A nanobody against a VTC domain-containing protein: substitutions at a helix-and-loop surface

The surface covered by this binder is built around a helix on the target that shows several tryptophans and a row of glutamates. A loop containing an aspartate, a serine and a proline leads into that helix, and other loops supply a further tryptophan, a glutamine and, at the far edge, a glutamate beside an arginine. The surface therefore offers broad aromatic faces for packing, with negative charge close by.

The target is a VTC domain-containing protein from Cystobacterineae, and the sequence shown may be one domain of it. The binder is a nanobody, a single antibody domain that binds mainly through three loops, CDR1, CDR2 and CDR3. Every structure and every verdict on binding given here was computed from modelled complexes, and none was measured. Residues are numbered sequentially along each chain, not by an antibody scheme.

Target sequence: MNAPARTSPSPMSTPAPELDHERRFQPSREALENFLRDTRQWTHPRVYDASLPFSFTRTTYFDTEGLDFLGSCRAGRPQRLRLREYAGTVNLACPPVLTGTRYLEMKTSSGQRRTKIRASLSADEAAALLSGRPLPGESAAATLLRQVASSPVKPWVTAWYRRNTYANPDASVRITVDEELLFALPPEQSTAGEPAAPSRLLHRAPATLLEVKWQGDSPPWLEWLLWKLEPFETRGSKFEHGMRARLAGTPSRQ

Starting nanobody: EVQLVESGGGLVQPGGSLRLSCAASGRLSNVYFFGWFRQAPGKGRELVASIDVSNGDTYYPDSVEGRFTISRDNAKRMVYLQMNSLRAEDTAVYYCAALVRRGARRSYVYWGQGTQVTVSS

Modelled complex:
């Protein structure tokens, strides 16, 4: 494991705790609103960039030609290789622009336990991955890729969504709400400052996704609140959903 | 199945103290937290104290930290809430609760019927 194992959200300047537990939900609007209201004693919205209040994430999933990572999910040992990029805008009428923060990540899950390793990427490294080419040199990203994939990988599908994040003061609990989720063909480039809205749409997902992550033992206040969400708990992932959309057929033009 | 019966509510002046009791019965082996919630008129139920059955660790929101103390007597199957330095905004119905785990991802909360606490001069 050569890549940094930190799960700091961009554009954080301080290290965050390693969040090694995760539960995922697709709540009704009412259940989500009630949960967020009930957590406000303990969590606050996380401000990434006050000048860009609307935060978006572009996540491109990679797999081998033989779909080894998709196979791992179906076998109950999910491994997901992804390029994570961040974007923002001043209001929703304006196209979000990429910040230039980029991570190659391998995420592995077992039950509620999760591990994630990540490496920062330059624009050139991201462009290479997005065109299916090997990474040059001995960077942390090149090392991570060699450790997690024994066969060449290529980009298969990109998820685009708006993310709101909430955390407690020591960042040992993080709550994320992903909305406006869609899946598209992968982009060809990762250029900071450029509009990042995806094209070549495959599917718009109707669900709002709620993820709750924490370090170590869950705090009691969180346990008391999570029980209301249990009817909405899911095992599915954006990766699996996106791959289904990609493999089902050719998308309509946007 | 868990049954919870609260007692000890009443009228108290601001700055006063009150101790609530909760008698727990039934199948308690799967309880992993006991807690006290309160509900003021027009509001939802708010957690004010929690205790972990396995290790006795306690937890409080900022609104009551330093004023409220939860405790257990396991032999008597009692859960207590000591409330000190009471304020008008502490006026509410107080509920004892038990969080029970049934299976890997199944939890249930059992509630008492509640006891009224009124802080008024």
């Amino acid at each position: 494991m050569n890549a940094p194992a930190r799960t700091s959200p961009s554009p954080m300047s301080t290290p965050a705790p390693e969040l090694d537990h995760e539960r995922r939900f697709q709540p009704s609007r009412e259940a989500l609103e009630n949960f967020l209201r009930d957590t406000r004693q303990w969590t606050h919205p996380r401000v990434y960039d006050a000048s860009l209040p609307f935060s978006f994430t572009r996540t491109t999933y990679f797999d081998t030609e033989g779909l080894d990572f998709l196979g791992s999910c179906r076998a109950g040992r999910p491994q997901r290789l992804r390029l994570r990029e961040y974007a923002g805008t001043v209001n929703l009428a304006c196209p979000p622009v990429l910040t230039g923060t980029r991570y190659l990540e391998m995420k592995t899950s077992s039950g509620q336990r999760r591990t994630k390793i990540r490496a920062s990427l330059s624009a050139d490294e991201a462009a290479a991955l997005l065109s299916g080419r090997p990474l040059p040199g001995e960077s942390a990203a090149a090392t991570l890729l060699r450790q997690v994939a024994s066969s060449p990988v290529k980009p298969w599908v990109t998820a685009w969504y708006r993310r709101n994040t909430y955390a407690n003061p020591d960042a040992s609990v993080r709550i994320t709400v992903d909305e406006e989720l869609l899946f598209a063909l992968p982009p060809e480039q990762s250029t900071a400052g450029e509009p990042a809205a995806p094209s070549r749409l495959l599917h718009r997902a109707p669900a709002t996704l709620l993820e709750v992550k924490w370090q170590g033992d869950s705090p009691p206040w969180l346990e008391w609140l999570l029980w209301k969400l249990e009817p909405f708990e899911t095992r599915g992932s954006k990766f699996e959903h996106g791959m289904r959309a990609r493999l089902a057929g050719t998308p309509s033009r946007q | 199945e868990v049954q919870l019966v609260e007692s000890g509510g009443g009228l108290v002046q601001p700055g006063g103290s009150l101790r609530l009791s909760c008698a727990a019965s039934g199948r308690l082996s799967n309880v992993y937290f006991f807690g006290w919630f309160r509900q003021a008129p027009g509001k939802g139920r708010e957690l004010v104290a929690s205790i972990d059955v396995s290790n006795g660790d306690t937890y409080y929101p900022d609104s009551v930290e330093g004023r409220f103390t939860i405790s257990r007597d396991n032999a008597k199957r009692m859960v207590y809430l000591q409330m000190n330095s009471l304020r008008a905004e502490d006026t509410a119905v107080y509920y004892c609760a038990a969080l029970v785990r049934r299976g890997a991802r199944r939890s249930y909360v059992y509630w008492g019927q509640g006891t009224q606490v009124t802080v008024s001069s």

In the starting model, CDR1 of the binder placed Tyr32 in a hydrogen bond with the target's Glu223 and packed Phe33 on the target's Pro220, Glu223 and Trp224. In CDR2, the binder's Ser50 hydrogen-bonded to Trp224, while Tyr59 lay against Trp42, Pro220 and Trp221. The binder's framework residues Leu47 and Pro61 added packing on Trp42, with Leu47 also reaching Trp221 and Trp224. In CDR3, Leu99 packed on Glu223 and Trp224, and Val109 on Trp224 and Trp227. Ser107 hydrogen-bonded to Glu230 through both backbone and side chain, and Arg105 formed a salt bridge with Glu233. This design was the first reference. Each trial below was made on the reference of the moment.

The first trial made the substitution F33W in CDR1. It was predicted to diminish binding, and the reference stayed as it was. Phe33 had packed on the target's Pro220, Glu223 and Trp224. With tryptophan there, the model settled on no clear arrangement, so there are no new contacts to compare. The larger ring may have been hard to accommodate in this setting.

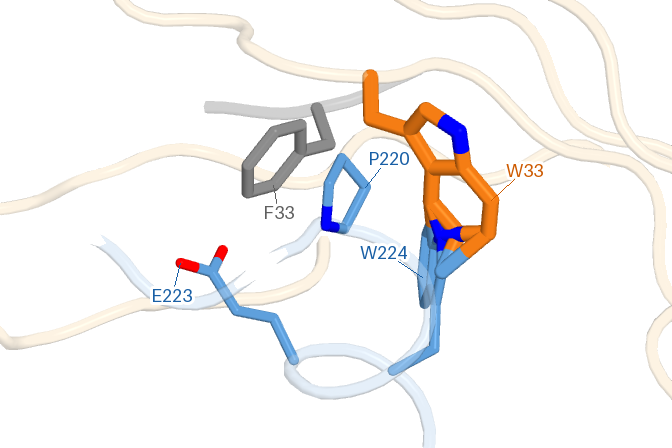
F33W in close-up, with the old side chain in gray, the new one in orange and the target's Pro220, Glu223 and Trp224 in blue. Dashes in these pictures mark polar contacts in a single prediction; the text goes by what most predictions agree on, which may be fewer bonds.

The second trial made L99Y in CDR3. Computed binding went down, and the substitution was not kept. Leu99 had packed on the target's Glu223 and Trp224. Tyrosine is larger and brings a hydroxyl, which could in principle suit a site with both an aromatic ring and a carboxylate, but the variant gave no dependable pose. The contacts leave the result unexplained.

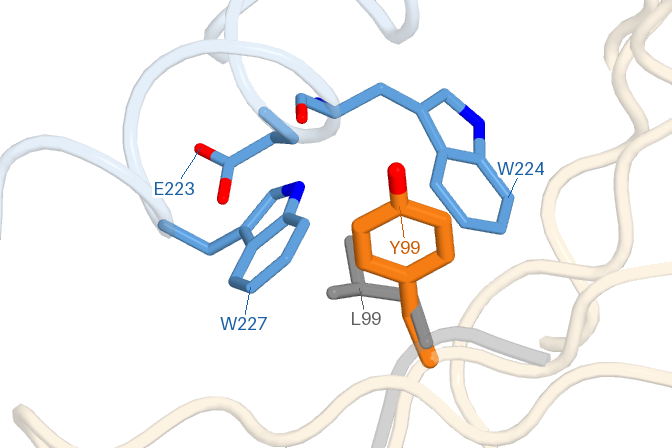
L99Y laid onto the earlier design's pose, with the target's Glu223, Trp224 and Trp227.

The third trial combined L99Y with V109M, a second CDR3 substitution. The pair was expected to hurt binding, and the reference again stood. Val109 had packed on the target's Trp224 and Trp227, next to the ground covered by Leu99. Methionine is longer and more flexible than valine and remains nonpolar, so it is a reasonable partner for tryptophan. Even so, the modelled interface was not well defined, and the result cannot be assigned to either change.

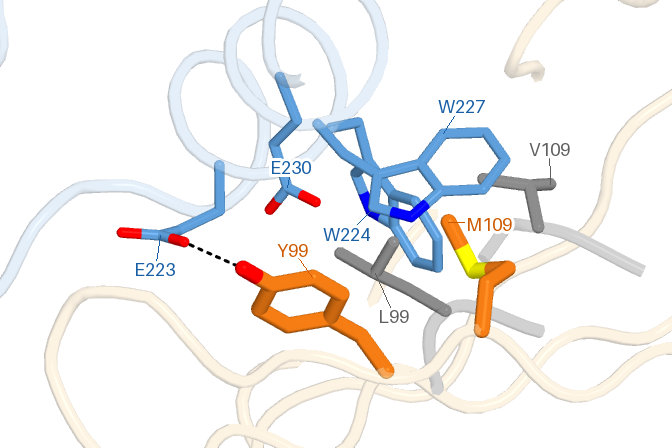
L99Y and V109M, with the target's Glu223, Trp224, Trp227 and Glu230.

The fourth trial made D52R in CDR2. The modelled interaction got stronger, and Arg52 was carried forward into a new reference. Asp52 had made no steady contact with the target. The side chain of Arg52 hydrogen-bonded to the backbone of the target's Ser218, in the loop before the helix. Some packing was lost elsewhere, between the binder's Leu47 and Trp221 and between its Pro61 and Trp42. A likely reason for the gain is charge, since an acidic side chain was replaced by a basic one near the target's Asp217.

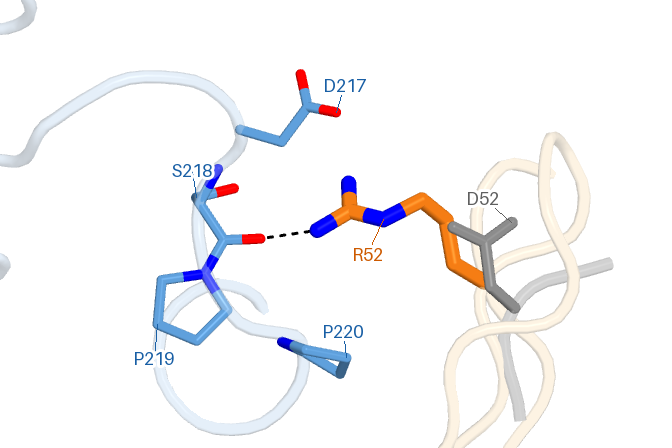
D52R, with the target's Asp217, Ser218, Pro219 and Pro220.

The fifth trial made L99Y and V109M together once more, now alongside Arg52. This time the pair was predicted to boost binding, and both substitutions joined the reference. Tyr99 hydrogen-bonded to the target's Glu223 and packed on Glu223 and Trp227, whereas Leu99 had packed on Glu223 and Trp224. Met109 kept the packing of Val109 on Trp224 and Trp227. Around them, the binder's Tyr32 gained a hydrogen bond to the backbone of Ser218, Ser50 packed on Pro220 and Tyr59 on Pro219. In exchange, Phe33 lost its packing on Glu223 and Trp224, and Ser50 its hydrogen bond to Trp224. The same pair had failed without Arg52, which suggests that its value depends on the surrounding interface.

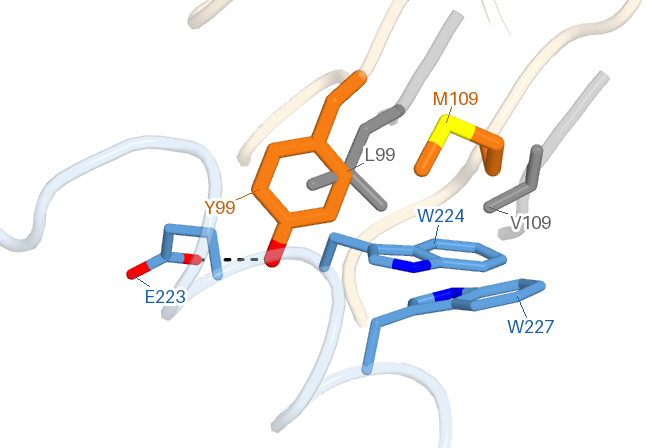
L99Y and V109M, with the target's Glu223, Trp224 and Trp227.

The sixth trial made Y32R in CDR1. Computed binding went down by a large margin, and Tyr32 was retained. That tyrosine had hydrogen-bonded to the backbone of the target's Ser218 and packed on Glu223. An arginine near Asp217 and Glu223 looks sensible on charge alone, yet no settled pose emerged. The contacts do not explain the loss.

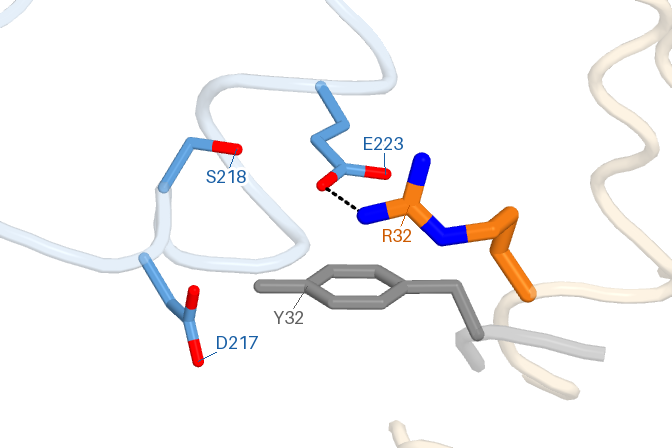
Y32R, with the target's Asp217, Ser218 and Glu223.

The seventh trial combined R101E and Y108M, both in CDR3. Binding was expected to suffer badly, and the reference did not change. Arg101 had formed a salt bridge with the target's Glu223, while Tyr108 made only slight contact with Trp227. The variant's interface could not be modelled with assurance. The charge reversal at 101 would set one glutamate against another, a probable cause, although the trial does not separate it from Y108M.

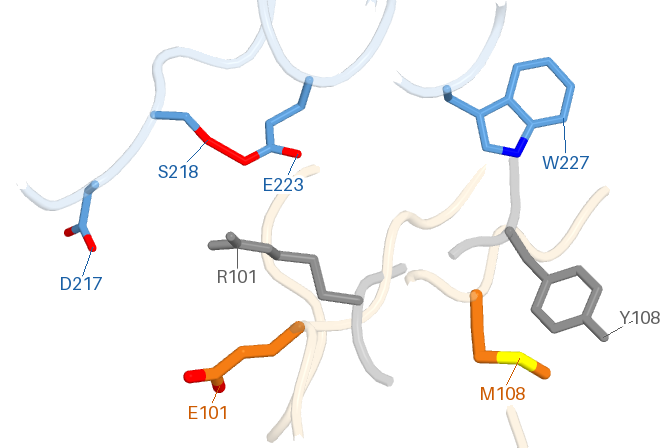
R101E and Y108M, with the target's Asp217, Ser218, Glu223 and Trp227.

The eighth trial made four substitutions: S50T and R52E in CDR2, and R101H and M109V in CDR3. The modelled interaction became far weaker, and none was kept. In the reference, Ser50 packed on the target's Pro220, Arg52 lay loosely along the stretch from Asp217 to Pro220, Arg101 held its salt bridge with Glu223, and Met109 packed on Trp224 and Trp227. No reliable pose replaced these contacts. Loss of positive charge at 52 and 101, opposite an acidic surface, may well have contributed, but the four effects cannot be told apart.

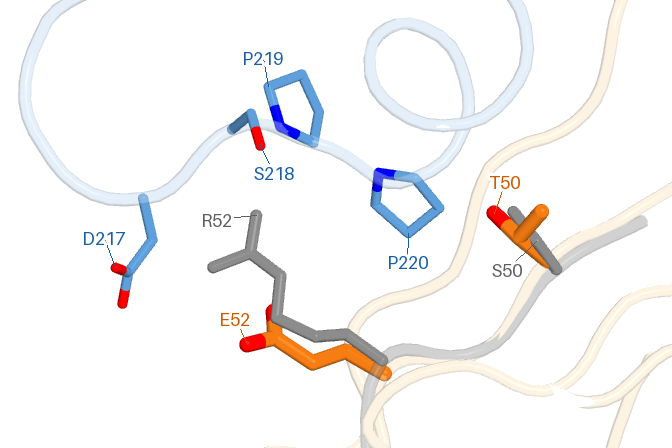
R52E and S50T laid onto the earlier design's pose, with the target's Asp217, Ser218, Pro219 and Pro220.

The ninth trial also made four substitutions: Y32R and F33W in CDR1, and N55D and Y59L in CDR2. Together they were predicted to boost binding, and all four entered the reference. Arg32 formed salt bridges with the target's Asp217 and Glu223, where Tyr32 had offered a hydrogen bond to Ser218 and packing on Glu223. Trp33 packed on Pro220 and Trp224 and hydrogen-bonded to Glu223, while Phe33 had touched only Pro220. Leu59 packed on Trp42 and Trp221, in place of Tyr59's contacts with Pro219, Pro220 and Trp221. Position 55 made no steady contact before or after.

Elsewhere, the binder's Arg52 gained a salt bridge with Asp217, and Pro61 packed on Gln41 and Trp42. Leu47 lost Trp224, Asp62 lost a backbone hydrogen bond to Gln41, and Tyr99 lost its hydrogen bond to Glu223. The added charge pairing is a plausible source of the gain. Y32R and F33W had each failed alone on earlier references, so the credit belongs to the group.

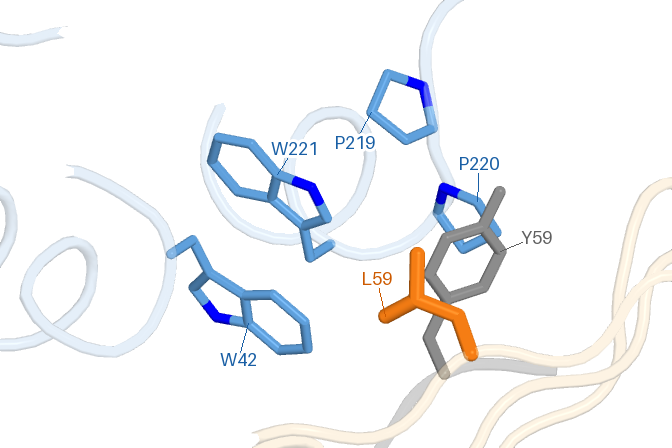
Y59L, with the target's Trp42, Pro219, Pro220 and Trp221.

The tenth trial combined S50D and L59Y in CDR2 with S107G and Y108F in CDR3. Computed binding dropped steeply, and the reference was left alone. Ser50 had packed on the target's Pro220, Leu59 on Trp42 and Trp221, and Ser107 had hydrogen-bonded to Glu230, while Tyr108 only grazed Trp227. The model gave no trustworthy arrangement for the variant. An added acid at 50, close to an already acidic surface, is one possible reason among several.

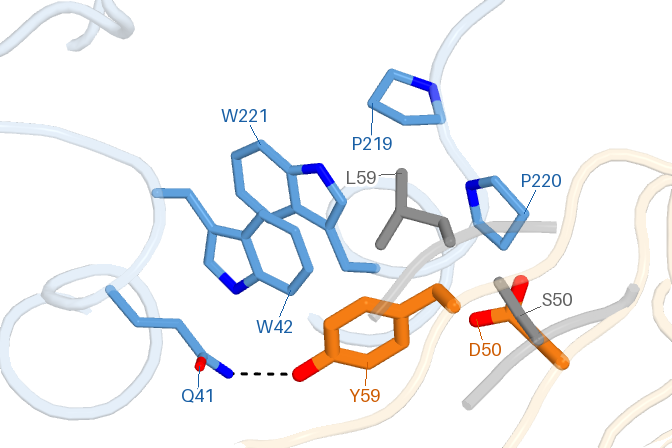
L59Y and S50D, with the target's Gln41, Trp42, Pro219, Pro220 and Trp221.

The eleventh trial paired W33E in CDR1 with L59Y in CDR2. The pair was expected to hurt binding severely, and it was dropped. Trp33 had packed on the target's Pro220 and Trp224 and hydrogen-bonded to Glu223, and Leu59 had packed on Trp42 and Trp221. No firm pose was found for the variant. Glutamate at 33 would give up the aromatic surface and bring negative charge towards Glu223, which probably counted against it, though the share due to L59Y is unknown.

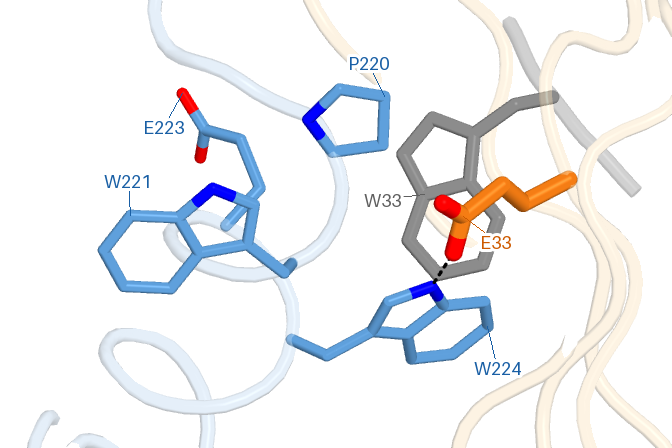
W33E, with the target's Pro220, Trp221, Glu223 and Trp224.

The twelfth trial made Y99F in CDR3. Predicted binding was essentially unchanged, and the reference kept Tyr99. Both side chains packed on the target's Glu223. The two differ only by a hydroxyl, and the hydrogen bond Tyr99 once made to Glu223 was already absent from this reference, so little seems to have been lost.

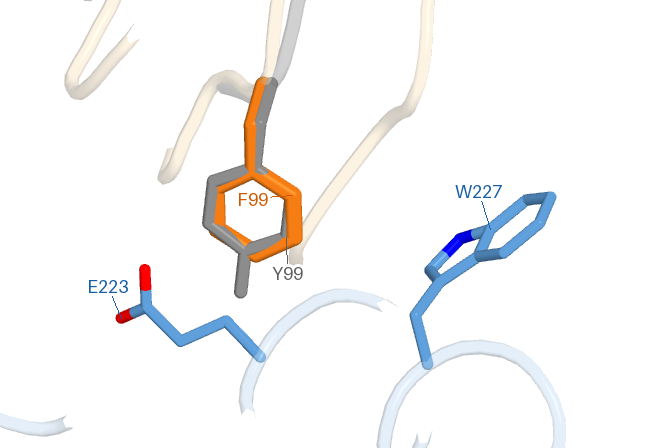
Y99F, with the target's Glu223 and Trp227.

The thirteenth trial made Y108S in CDR3. The modelled interaction got stronger, and Ser108 was carried forward. Neither the tyrosine nor the serine did more than graze the target's Trp227, so direct contact at this position does not account for the gain. The changes appeared nearby in CDR3, where the binder's Arg105 gained a backbone hydrogen bond to the target's Arg23 and packing on Arg235. The smaller side chain may have let the loop settle differently.

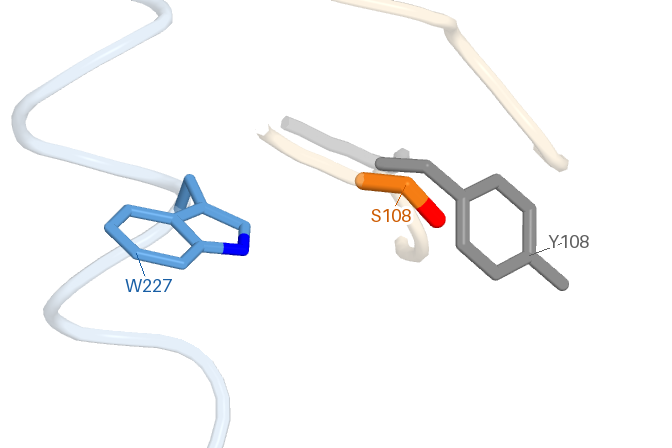
Y108S, with the target's Trp227.

The fourteenth trial made R32K and W33F in CDR1, and R52K and L59T in CDR2. Together they were predicted to diminish binding greatly, and the reference held. Arg32 had bridged the target's Asp217 and Glu223 and hydrogen-bonded to the backbone of Ser218, but Lys32 only brushed Asp217. Phe33 packed on Pro220 and Glu223, without Trp33's packing on Trp224 or its hydrogen bond to Glu223. Lys52 kept the salt bridge with Asp217 and packed on Pro220, yet lost the hydrogen bond to Ser218. Thr59 packed on Trp42 but no longer on Trp221.

Tyr99 regained a hydrogen bond to Glu223, while Arg101 lost one to Ser218 and Arg105 lost its backbone hydrogen bond to Arg23. Lysine preserves the charge of arginine but has fewer groups for hydrogen bonding, which fits the losses at 32 and 52. The trial does not show how much each substitution mattered.

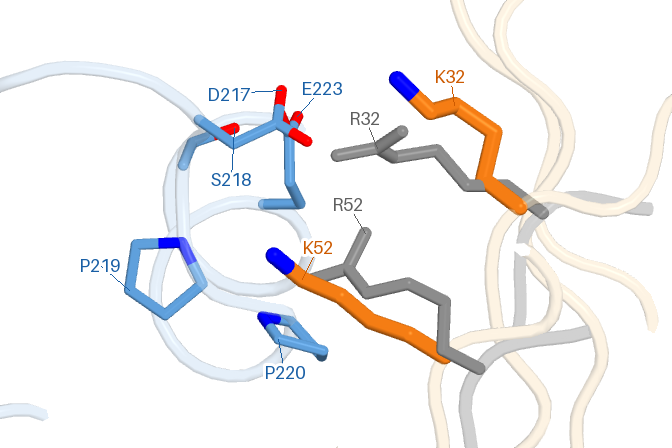
R52K and R32K, with the target's Asp217, Ser218, Pro219, Pro220 and Glu223.

The fifteenth trial combined S50A in CDR2 with S108P in CDR3. Computed binding went down sharply, and both serines stayed. At the two positions themselves the contacts looked the same: residue 50 still packed on the target's Pro220, and residue 108 still only skimmed Trp227. The losses were elsewhere. The binder's Arg32 gave up its hydrogen bond to the backbone of Ser218 and its packing on Glu223, and Arg52 gave up its salt bridge with Asp217. Proline is rigid and may have disturbed the loop, but S50A could equally be involved.

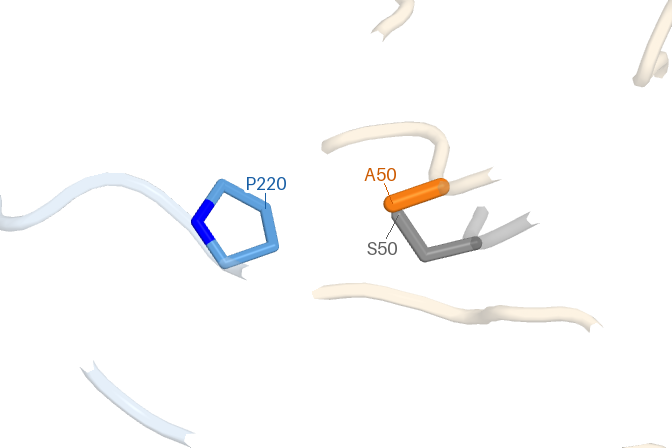
S50A, with the target's Pro220.

The sixteenth trial made S107G in CDR3. On its own it was expected to hurt binding, and Ser107 was retained. The serine had hydrogen-bonded to the target's Glu230 through both backbone and side chain. Gly107 made a backbone hydrogen bond to Trp227 instead. Hydrogen bonds were also lost from the binder's Arg52 and Arg101 to Ser218, and from the backbone of Ala104 to Gln112. Glycine has no side chain to offer Glu230, which probably explains part of the decline.

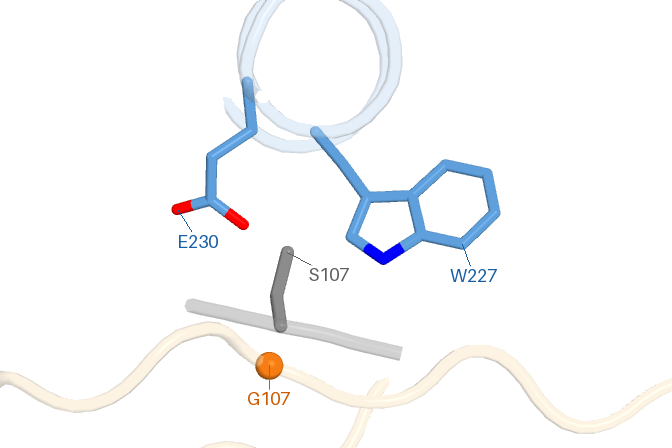
S107G, with the target's Trp227 and Glu230.

The seventeenth trial made Y99F again, now with Ser108 in place. Predicted binding once more stayed about level, and the reference was not replaced. Phenylalanine packed on the target's Glu223 just as tyrosine had. The binder's Ser107 lost its side-chain hydrogen bond to Glu230, with no clear effect on the outcome. As before, the hydroxyl at 99 appears dispensable.

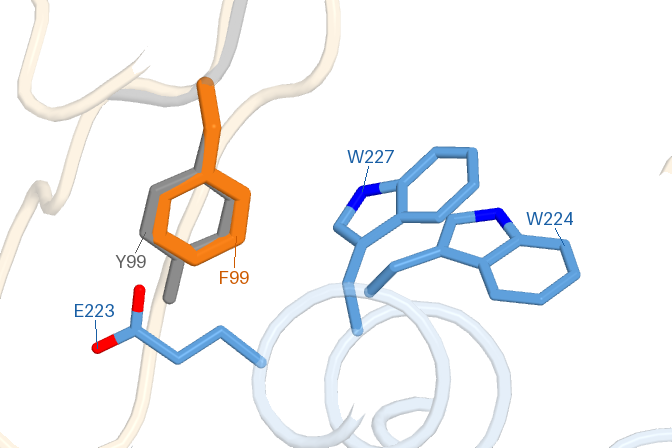
Y99F, with the target's Glu223, Trp224 and Trp227.

The best design overall was therefore the reference set by Y108S. It differs from the start by Y32R, F33W, D52R, N55D, Y59L, L99Y, Y108S and V109M, and its predicted binding is far stronger than that of the starting nanobody.

Final nanobody: EVQLVESGGGLVQPGGSLRLSCAASGRLSNVRWFGWFRQAPGKGRELVASIRVSDGDTLYPDSVEGRFTISRDNAKRMVYLQMNSLRAEDTAVYYCAAYVRRGARRSSMYWGQGTQVTVSS

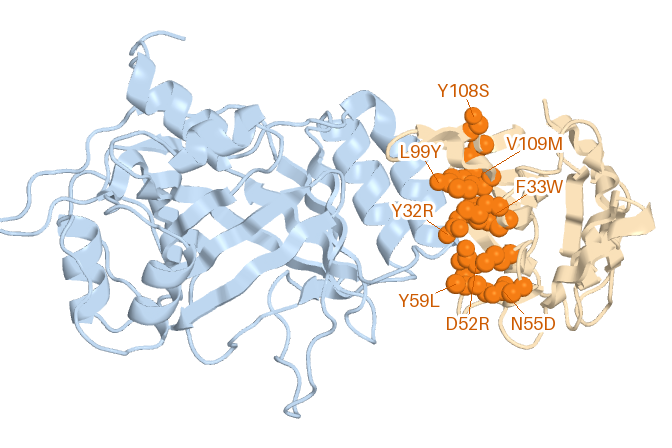
The whole final complex, with the target in pale blue, the binder in pale orange and the side chains that differ from the start shown as orange spheres.

For this target, the predictions favor a binder that sets positive charge against Asp217 and Glu223 while packing nonpolar and aromatic side chains on the tryptophans. Arginine at 52 has the clearest support, because D52R helped on its own. Arginine at 32 bridges both acids in the final model, but it failed alone and helped only within a group. Arginine at 101 pairs with Glu223, and both groups that replaced it did far worse. Lysine looks like a weaker substitute at 32 and 52, though it was tried only alongside other changes.

Position 33 appears to want a broad aromatic side chain. Tryptophan serves in the final design, despite failing alone at the start. Leucine at 59 and methionine at 109 supply nonpolar packing on the tryptophans, but neither was tested by itself. Position 99 accepts tyrosine or phenylalanine equally well in the later designs. Serine at 107 is favored for its hydrogen bonds to Glu230, since glycine alone weakened the prediction. Small serine at 108 is preferred over tyrosine, for reasons the contacts do not show. Serine at 50 is best left alone for now, as every group that changed it fell far behind.

What the predictions advise against most is acidic side chains facing Asp217 and Glu223. Glutamate at 33, 52 or 101 and aspartate at 50 appeared only in trials with large losses, although always with other substitutions. They also caution against judging a substitution apart from its surroundings, since L99Y with V109M failed before Arg52 was present and helped afterwards.